Researcher: The target is a Tat pathway signal protein from Alphaproteobacteria, possibly a single domain of it: MSVAAVVALLLPQAVRAQDAPSLTLELNKLEPVAAANGAGPGCRAYLVANDPEGGPKLDALRLDLVLFGTDGVIARRIALDVGPVSPGRTQVRPFELRDVACDSLGQILVNDALICKAGGADQTDCLDRVKTTSRVSTKLVR

The starting antibody Fv is: VH: EVQLVESGAEVKKPGSSVKVSCKASGGNFRNSVFTWVRQAPGQGLEWVGGFDVLFGTSNYAQKFQGRVTITADESTSTAYMELTSLTSEDTAVYYCARSLTEDPFLLDPWGQGTLVTVSS VL: DIQLTQSPSSLSASVGDRVTITCQASQDIIFMLNWYQQKPGKAPNLLIYDTSNLQTGVPSRFRGSGSGTDFTFTISSLQPEDIATYYCQQTLSKRFTFGQGTRLEIK

Co-folded model of the target and the binder:
């Protein structure tokens, strides 16, 4: 057997690490926030990050979230720090949506990963590892 | 209420370097993204780069890649932009601006600007 | 990088006029465009974010609209203090870019 044949077999195995088991993001709860001080009503969202298969630790993960109203019209964009994401952990990340009533939210799109670091290095494939689900009527999509 | 105060004007020779500071007061420094934008005399705004304080991640415009370093020092609440290998085309006012990590797309507030003059 | 082209490059208008400035992106940026005002000798100031949302403290005569590649900034009734250069900025890419600016003067 040549050394070249061993190298070819190792290349596919190295590429397998790019598709590590998925991180699950769940939109778990929406909680109305009363209008105040010239602001319209707001919404507090609870995002649950779950890594059930113990993928590699993410030192930092910041998501670009795009919000759509129930009429399908884009309402707003925010960035959300989800990380660090520890292997095998379930973590709750609350965030506030200013001037967006909970019942007006039809969908939240995970548009991009603005920051994704593992082992101190930037990663380019973090959204490939993300699966989304929702326990409320508002959809969370990738 | 966040305020940004930049260092004073500088006169530099071609081939040298400049380091502009941007001291922040108020707000949470750690939850900040600092952006540097420059404006040559009579010209428009040009994005130089940005730095996320919490994660230490930098992002630079392609034309400045390799010549610019943007950093921050949490202990002094100060962001820095260093630009090397200066030419007369680098003569500009250099502005810092701050964003919250939750809204990194919104540049508000801005510093007063630092004039850097590169004399040939 | 995403190019932004503003029109016109400069204009003069009278107090009370409706002023319209456009910004065209070289690719679809969805709604990810901000507008800044820069008064002479001052730093830029954010007016409008995400196409149409006014920043706190910005007068209601300022409006933004558009989507995709074509965006519009409007001053419904021009005031003397609106003398400035106006810039659009895209935020779809992490490498932000600005339009070349529109200089507004009072006749």
């Amino acid at each position: 057997m040549s050394v070249a044949a061993v190298v070819a077999l190792l290349l596919p195995q190295a590429v397998r690490a790019q598709d590590a088991p998925s991180l699950t993001l769940e939109l778990n709860k929406l909680e109305p926030v009363a209008a105040a001080n010239g602001a319209g009503p707001g919404c507090r969202a609870y995002l649950v990050a779950n890594d059930p298969e113990g993928g590699p630790k993410l030192d930092a993960l910041r998501l670009d979230l795009v919000l759509f109203g129930t009429d399908g019209v884009i309402a707003r964009r925010i960035a959300l720090d989800v990380g660090p994401v520890s292997p095998g952990r379930t973590q709750v990340r609350p965030f506030e949506l200013r001037d967006v009533a909970c019942d007006s939210l039809g969908q939240i799109l995970v548009n991009d990963a603005l920051i994704c670091k593992a082992g101190g290095a930037d990663q380019t494939d973090c959204l490939d590892r993300v699966k989304t689900t929702s326990r409320v009527s508002t959809k969370l999509v990738r | 209420e966040v305020q940004l105060v930049e260092s004073g004007a500088e006169v530099k020779k071609p081939g040298s370097s400049v380091k502009v500071s941007c001291k922040a007061s108020g707000g949470n420094f750690r939850n900040s993204v600092f952006t540097w934008v420059r404006q040559a005399p009579g010209q428009g705004l040009e994005w130089v780069g940005g730095f996320d304080v919490l994660f230490g991640t930098s992002n630079y415009a392609q034309k400045f890649q390799g010549r610019v370093t943007i950093t921050a020092d949490e202990s002094t609440s100060t962001a820095y932009m260093e630009l090397t290998s200066l030419t007369s085309e680098d003569t500009a006012v250099y502005y810092c601006a701050r964003s919250l990590t939750e809204d990194p797309f919104l540049l508000d507030p801005w510093g007063q600007g630092t004039l850097v003059t590169v004399s040939s | 990088d995403i190019q932004l082209t503003q029109s016109p490059s400069s204009l003069s208008a009278s107090v009370g006029d409706r002023v319209t400035i456009t910004c065209q992106a070289s690719q679809d940026i969805i709604f990810m465009l901000n507008w800044y005002q820069q008064k002479p000798g001052k730093a830029p100031n954010l007016l409008i974010y995400d196409t149409s949302n006014l920043q706190t403290g910005v007068p209601s005569r300022f409006r933004g609209s558009g989507s995709g590649t074509d965006f519009t900034f409007t001053i419904s009734s021009l005031q003397p203090e609106d003398i400035a250069t106006y810039y659009c900025q895209q935020t779809l890419s992490k490498r932000f870019t600005f339009g070349q600016g529109t200089r507004l003067e009072i006749k």

Where do they meet?

Modeller: Mostly along target strands bearing Arg62, Arg76, Arg77 and Asp81, interspersed with nonpolar Ala79, Leu114 and Ile115. Antibody residues carry VH or VL and are numbered sequentially along each chain; all others are the target's. Every structure and binding change here is a computer prediction, not a measurement.

Researcher: What does VH p.Leu54Lys do?

Modeller: It is computed to be favorable. The CDR-H2 leucine only grazes Asp81, whereas lysine forms a salt bridge with it, so charge pairing probably explains the gain. This candidate becomes the baseline.

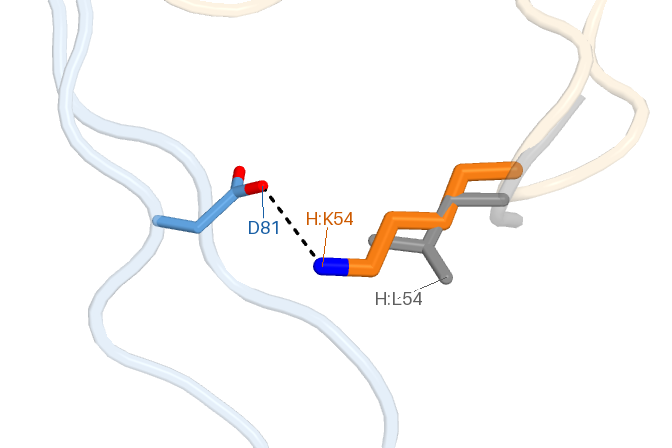
VH p.Leu54Lys beside Asp81, with the old side chain gray, the new one orange and target residues blue. The close-ups each come from a single predicted structure, whose polar contacts are dashed; a bond that most other predictions lack is treated as absent in the text.

Researcher: And VH p.Val33Ile, in CDR-H1?

Modeller: This is also computed to be favorable, and is kept. Valine has no consistent target contact, while the longer isoleucine just reaches Arg62. So light a touch hardly explains the improvement.

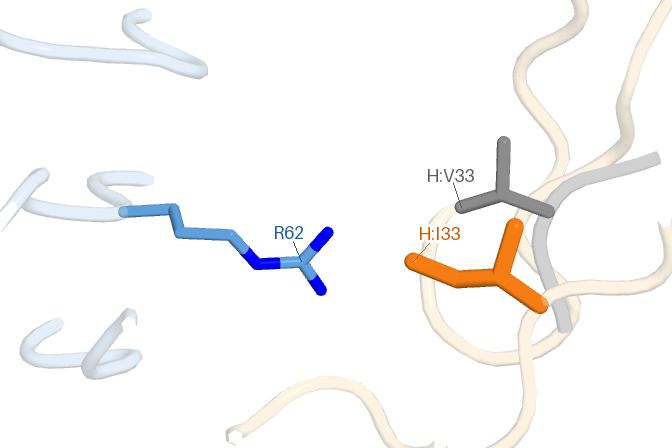
VH p.Val33Ile with target Arg62.

Researcher: How about VH p.Pro104Met, in CDR-H3?

Modeller: The mutation is computed to be favorable and joins the baseline. Both residues rest against Ala79, but neighboring VH Phe105 now also meets Ile78. Removing proline's rigid ring may let the loop settle better.

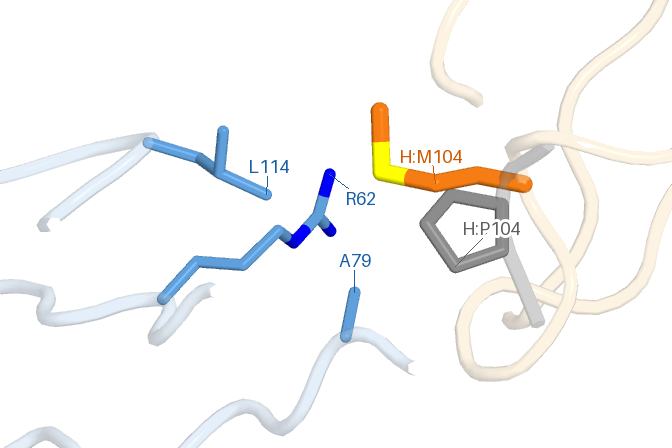
VH p.Pro104Met with target Arg62, Ala79 and Leu114.

Researcher: What about VL p.Asn53Tyr, in CDR-L2?

Modeller: That one is computed to be unfavorable, so asparagine stays. Tyrosine lies against Arg76 but gives up the hydrogen bond to Ala75's backbone, and VH Asp103 loses its salt bridge with Arg76. Nearby packing rearranges, apparently without making up for those polar bonds.

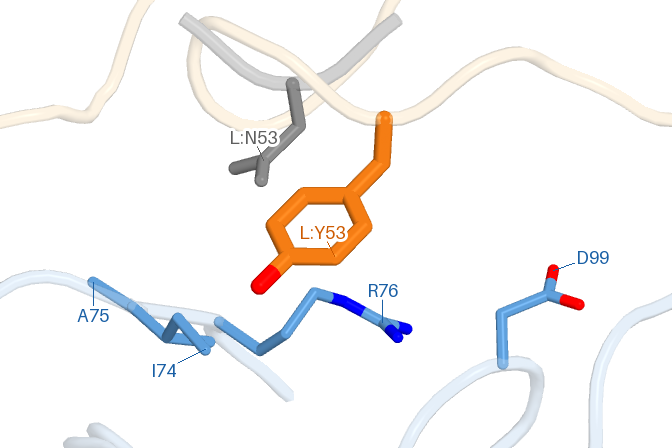
VL p.Asn53Tyr with target Ile74, Ala75, Arg76 and Asp99.

Researcher: Does VL p.Lys94Gln matter?

Modeller: It is computed to be neutral and is not adopted. This CDR-L3 lysine contacts Leu114 in the starting design but has no stable partner in the baseline. Glutamine merely brushes Leu114, so little seems at stake.

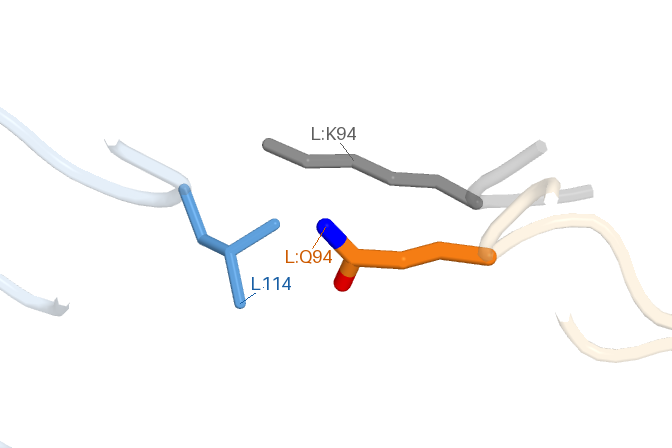
VL p.Lys94Gln with target Leu114.

Researcher: And VH p.Phe55Gln, in CDR-H2?

Modeller: The swap is computed to be neutral, leaving the baseline unchanged. Phenylalanine covers Ala60, Arg62, Asp81 and Ile115, while glutamine retains only Ile115. The contacts don't explain why that loss is tolerated.

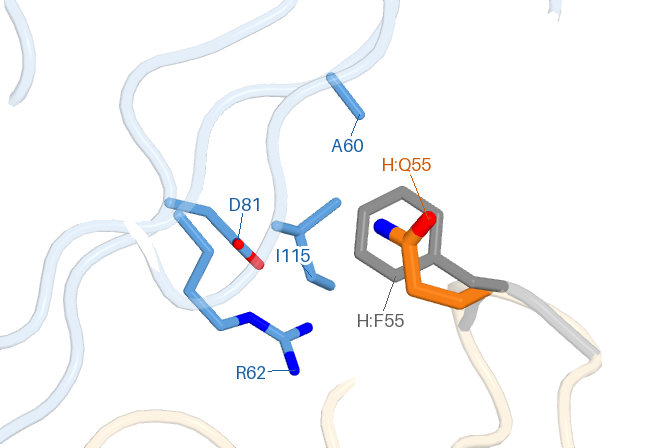
VH p.Phe55Gln with target Ala60, Arg62, Asp81 and Ile115.

Researcher: What happens with VH p.Phe105Leu?

Modeller: It is computed to be strongly unfavorable and is dropped. The CDR-H3 ring sits against Arg77, Ile78, Ala79 and Leu114. With leucine, the antibody docks differently and this residue only skims Arg62. Hydrophobicity alone seems insufficient; a flat aromatic face may suit the arginine better.

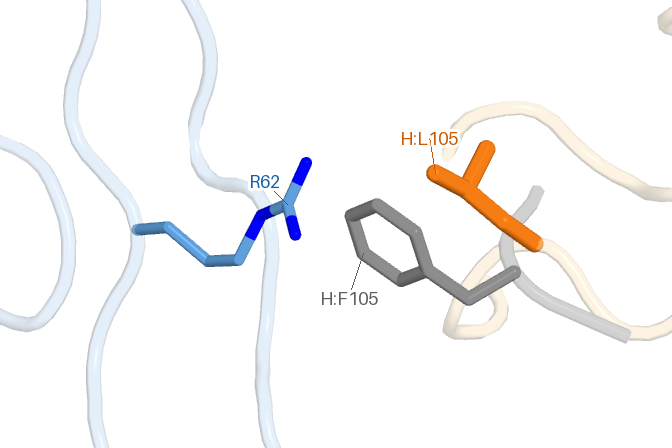
VH p.Phe105Leu with target Arg62, the old binder superimposed on the new pose.

Researcher: What about VL p.Leu92Lys, in CDR-L3?

Modeller: This candidate is computed to be neutral, so leucine remains. Either side chain has only marginal contact with Arg77, perhaps too little for the added positive charge to matter.

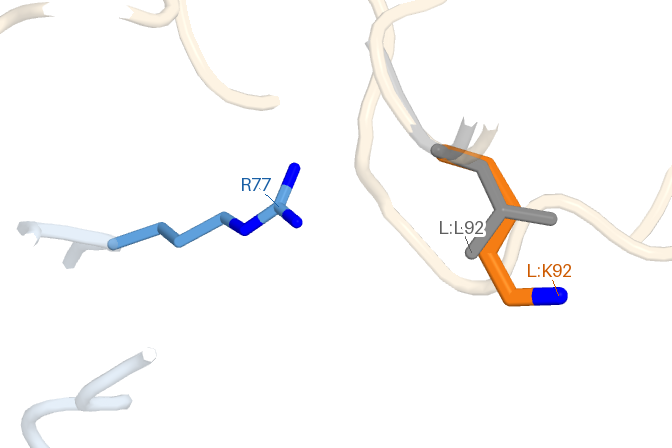
VL p.Leu92Lys with target Arg77.

Researcher: And VH p.Asp52Thr?

Modeller: It is computed to be strongly unfavorable, and aspartate stays. The CDR-H2 carboxylate forms a salt bridge with Arg62, which uncharged threonine cannot reproduce. No reliable binding arrangement emerges, suggesting that this pair anchors the interface.

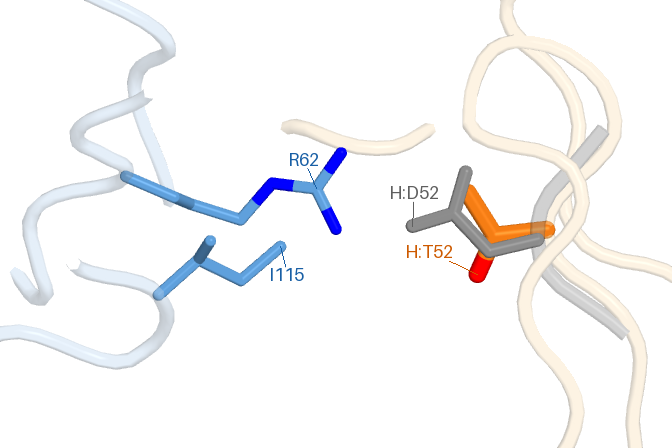
VH p.Asp52Thr with target Arg62 and Ile115, the variant superimposed on the baseline pose.

Researcher: How does VH p.Phe105Trp fare?

Modeller: Tryptophan is computed to be neutral and is not taken forward. It meets Arg77, Ile78, Ala79 and Leu114 just as phenylalanine does. The site apparently accommodates a larger ring without rewarding it.

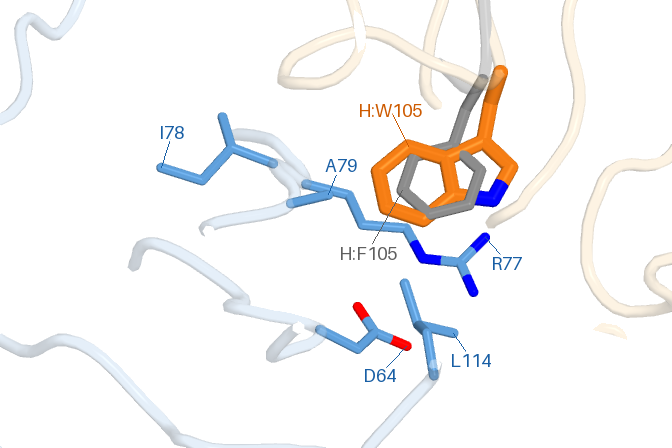
VH p.Phe105Trp with target Asp64, Arg77, Ile78, Ala79 and Leu114.

Researcher: What about VH p.Phe105Glu together with VL p.Thr56Ser?

Modeller: The pair is computed to be strongly unfavorable and is discarded. The complex cannot be placed with confidence. In the baseline, VL Thr56 in CDR-L2 only grazes Gly38 and Asp99, so replacing the well-packed ring with a charge is the likelier cause, though this candidate cannot separate the two.

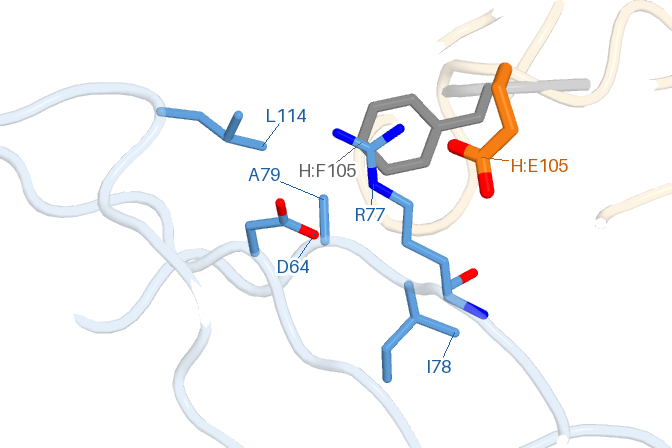
VH p.Phe105Glu with target Asp64, Arg77, Ile78, Ala79 and Leu114, the variant superimposed on the baseline pose.

Researcher: And VH p.Glu102Met with VH p.Asp103Glu, both in CDR-H3?

Modeller: Together they are computed to be favorable, and both enter the baseline. Methionine preserves the main-chain hydrogen bond to Ala79 and adds nonpolar contact with Ile78 and Phe95, while VH Phe105 lets go of Ile78. Where aspartate pairs with both Arg76 and Arg98, glutamate pairs only with Arg98 and also lies along it. Better packing plausibly helps, but neither mutation can be credited alone.

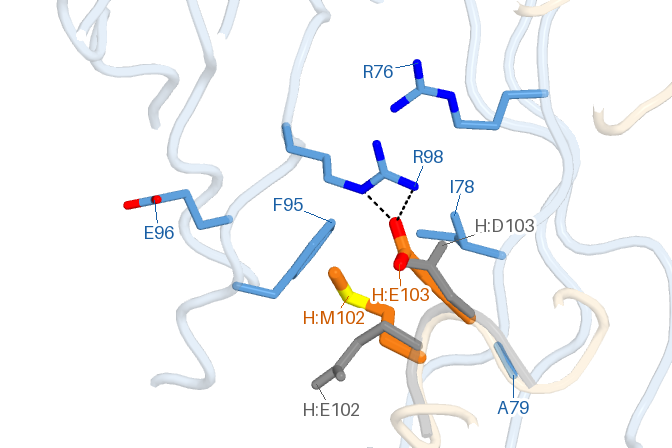
VH p.Glu102Met and VH p.Asp103Glu with target Arg76, Ile78, Ala79, Phe95, Glu96 and Arg98.

Researcher: What does VL p.Asp50Gln do, in CDR-L2?

Modeller: It is computed to be neutral, and the baseline holds. Both residues nestle against Arg76 and Arg77 and hydrogen-bond to Arg77's backbone, while surrounding contacts come and go. The negative charge seems dispensable here.

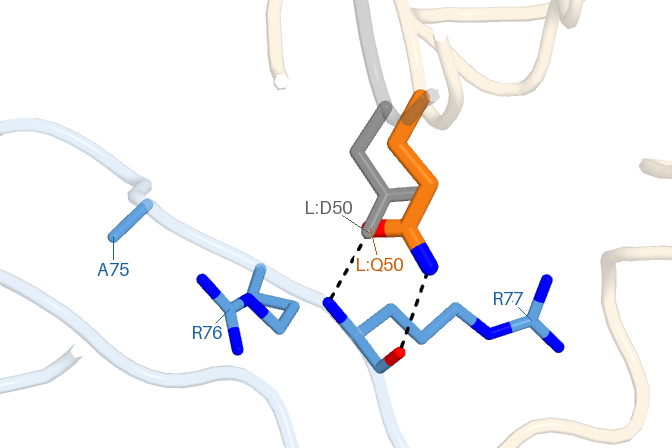
VL p.Asp50Gln with target Ala75, Arg76 and Arg77.

Researcher: How about VH p.Leu106Ala with VL p.Asn53Asp?

Modeller: The combination is computed to be unfavorable and is set aside. Alanine loses the CDR-H3 leucine's faint contact with Arg98. Aspartate only skims Ala75 and Arg76, without asparagine's hydrogen bond to Ala75's backbone. Packing on both arginines thins, although VH Phe105 gains contacts. The missing bond echoes the tyrosine candidate at VL 53, but either mutation could be responsible.

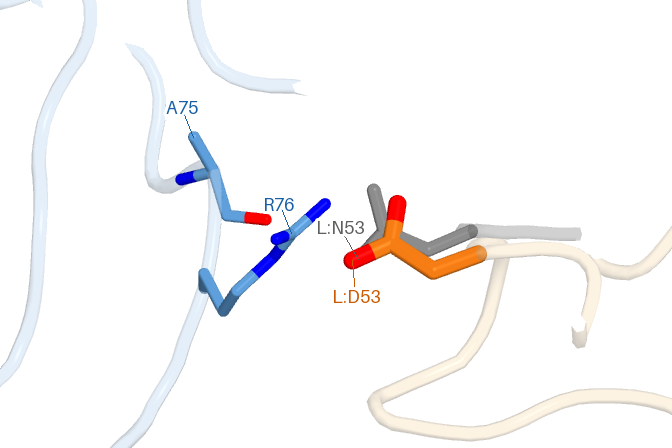
VL p.Asn53Asp with target Ala75 and Arg76.

Researcher: And VH p.Phe105Tyr?

Modeller: This is computed to be neutral, so phenylalanine stays. Tyrosine keeps the ring against Arg77 and adds a hydrogen bond to it, while VL Asp50 loses its packing there. The changes may offset each other.

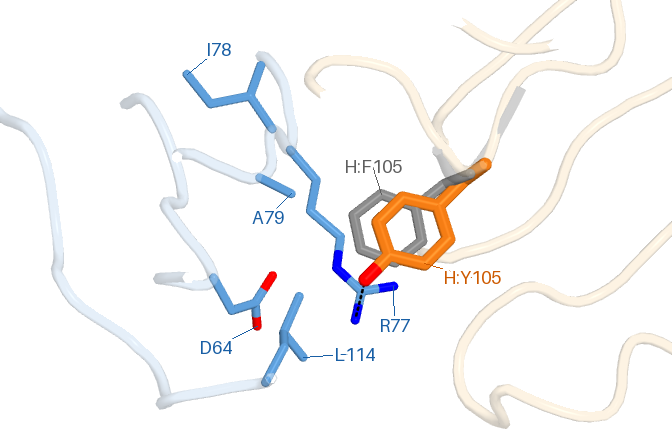
VH p.Phe105Tyr with target Asp64, Arg77, Ile78, Ala79 and Leu114.

Researcher: Which design comes out best overall?

Modeller: The one carrying VH p.Val33Ile, p.Leu54Lys, p.Glu102Met, p.Asp103Glu and p.Pro104Met, with VL unchanged. It is predicted to bind far better than the start, with a confidently modelled interface: VH: EVQLVESGAEVKKPGSSVKVSCKASGGNFRNSIFTWVRQAPGQGLEWVGGFDVKFGTSNYAQKFQGRVTITADESTSTAYMELTSLTSEDTAVYYCARSLTMEMFLLDPWGQGTLVTVSS VL: DIQLTQSPSSLSASVGDRVTITCQASQDIIFMLNWYQQKPGKAPNLLIYDTSNLQTGVPSRFRGSGSGTDFTFTISSLQPEDIATYYCQQTLSKRFTFGQGTRLEIK

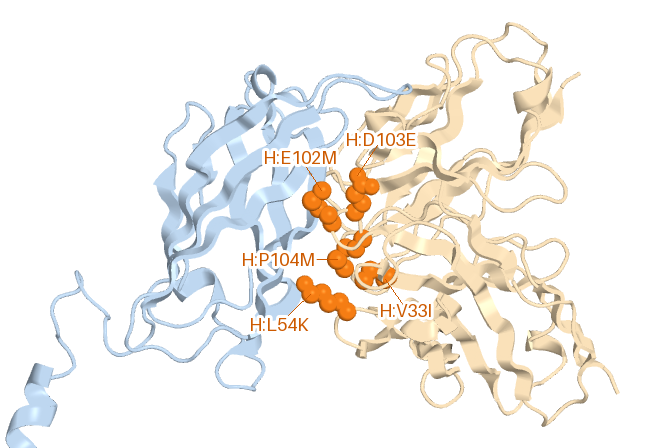
The final complex, with the target pale blue, the binder pale orange and side chains that differ from the start as orange spheres.

Researcher: So what does this target want from a binder?

Modeller: The predictions favor complementary charges in CDR-H2: aspartate at VH 52 for Arg62 and lysine at VH 54 for Asp81. In CDR-H3, they favor an aromatic ring at VH 105 against Arg77 and methionine at VH 104 over Ala79. As a pair, methionine at VH 102 and glutamate at VH 103 suit the Ile78–Phe95 patch and Arg98. Isoleucine is preferred at VH 33, for unclear reasons.

VL Phe31, Tyr49 and Asp50 surround the Arg76–Arg77 stretch, and VL 53 appears best left as asparagine, bonded to Ala75's backbone. VH 55 and VL 50, 92 and 94 tolerate the substitutions tried. The predictions argue against removing the VH 52 carboxylate, giving up the VH 105 ring, or trading the VL 53 hydrogen bond for bulk.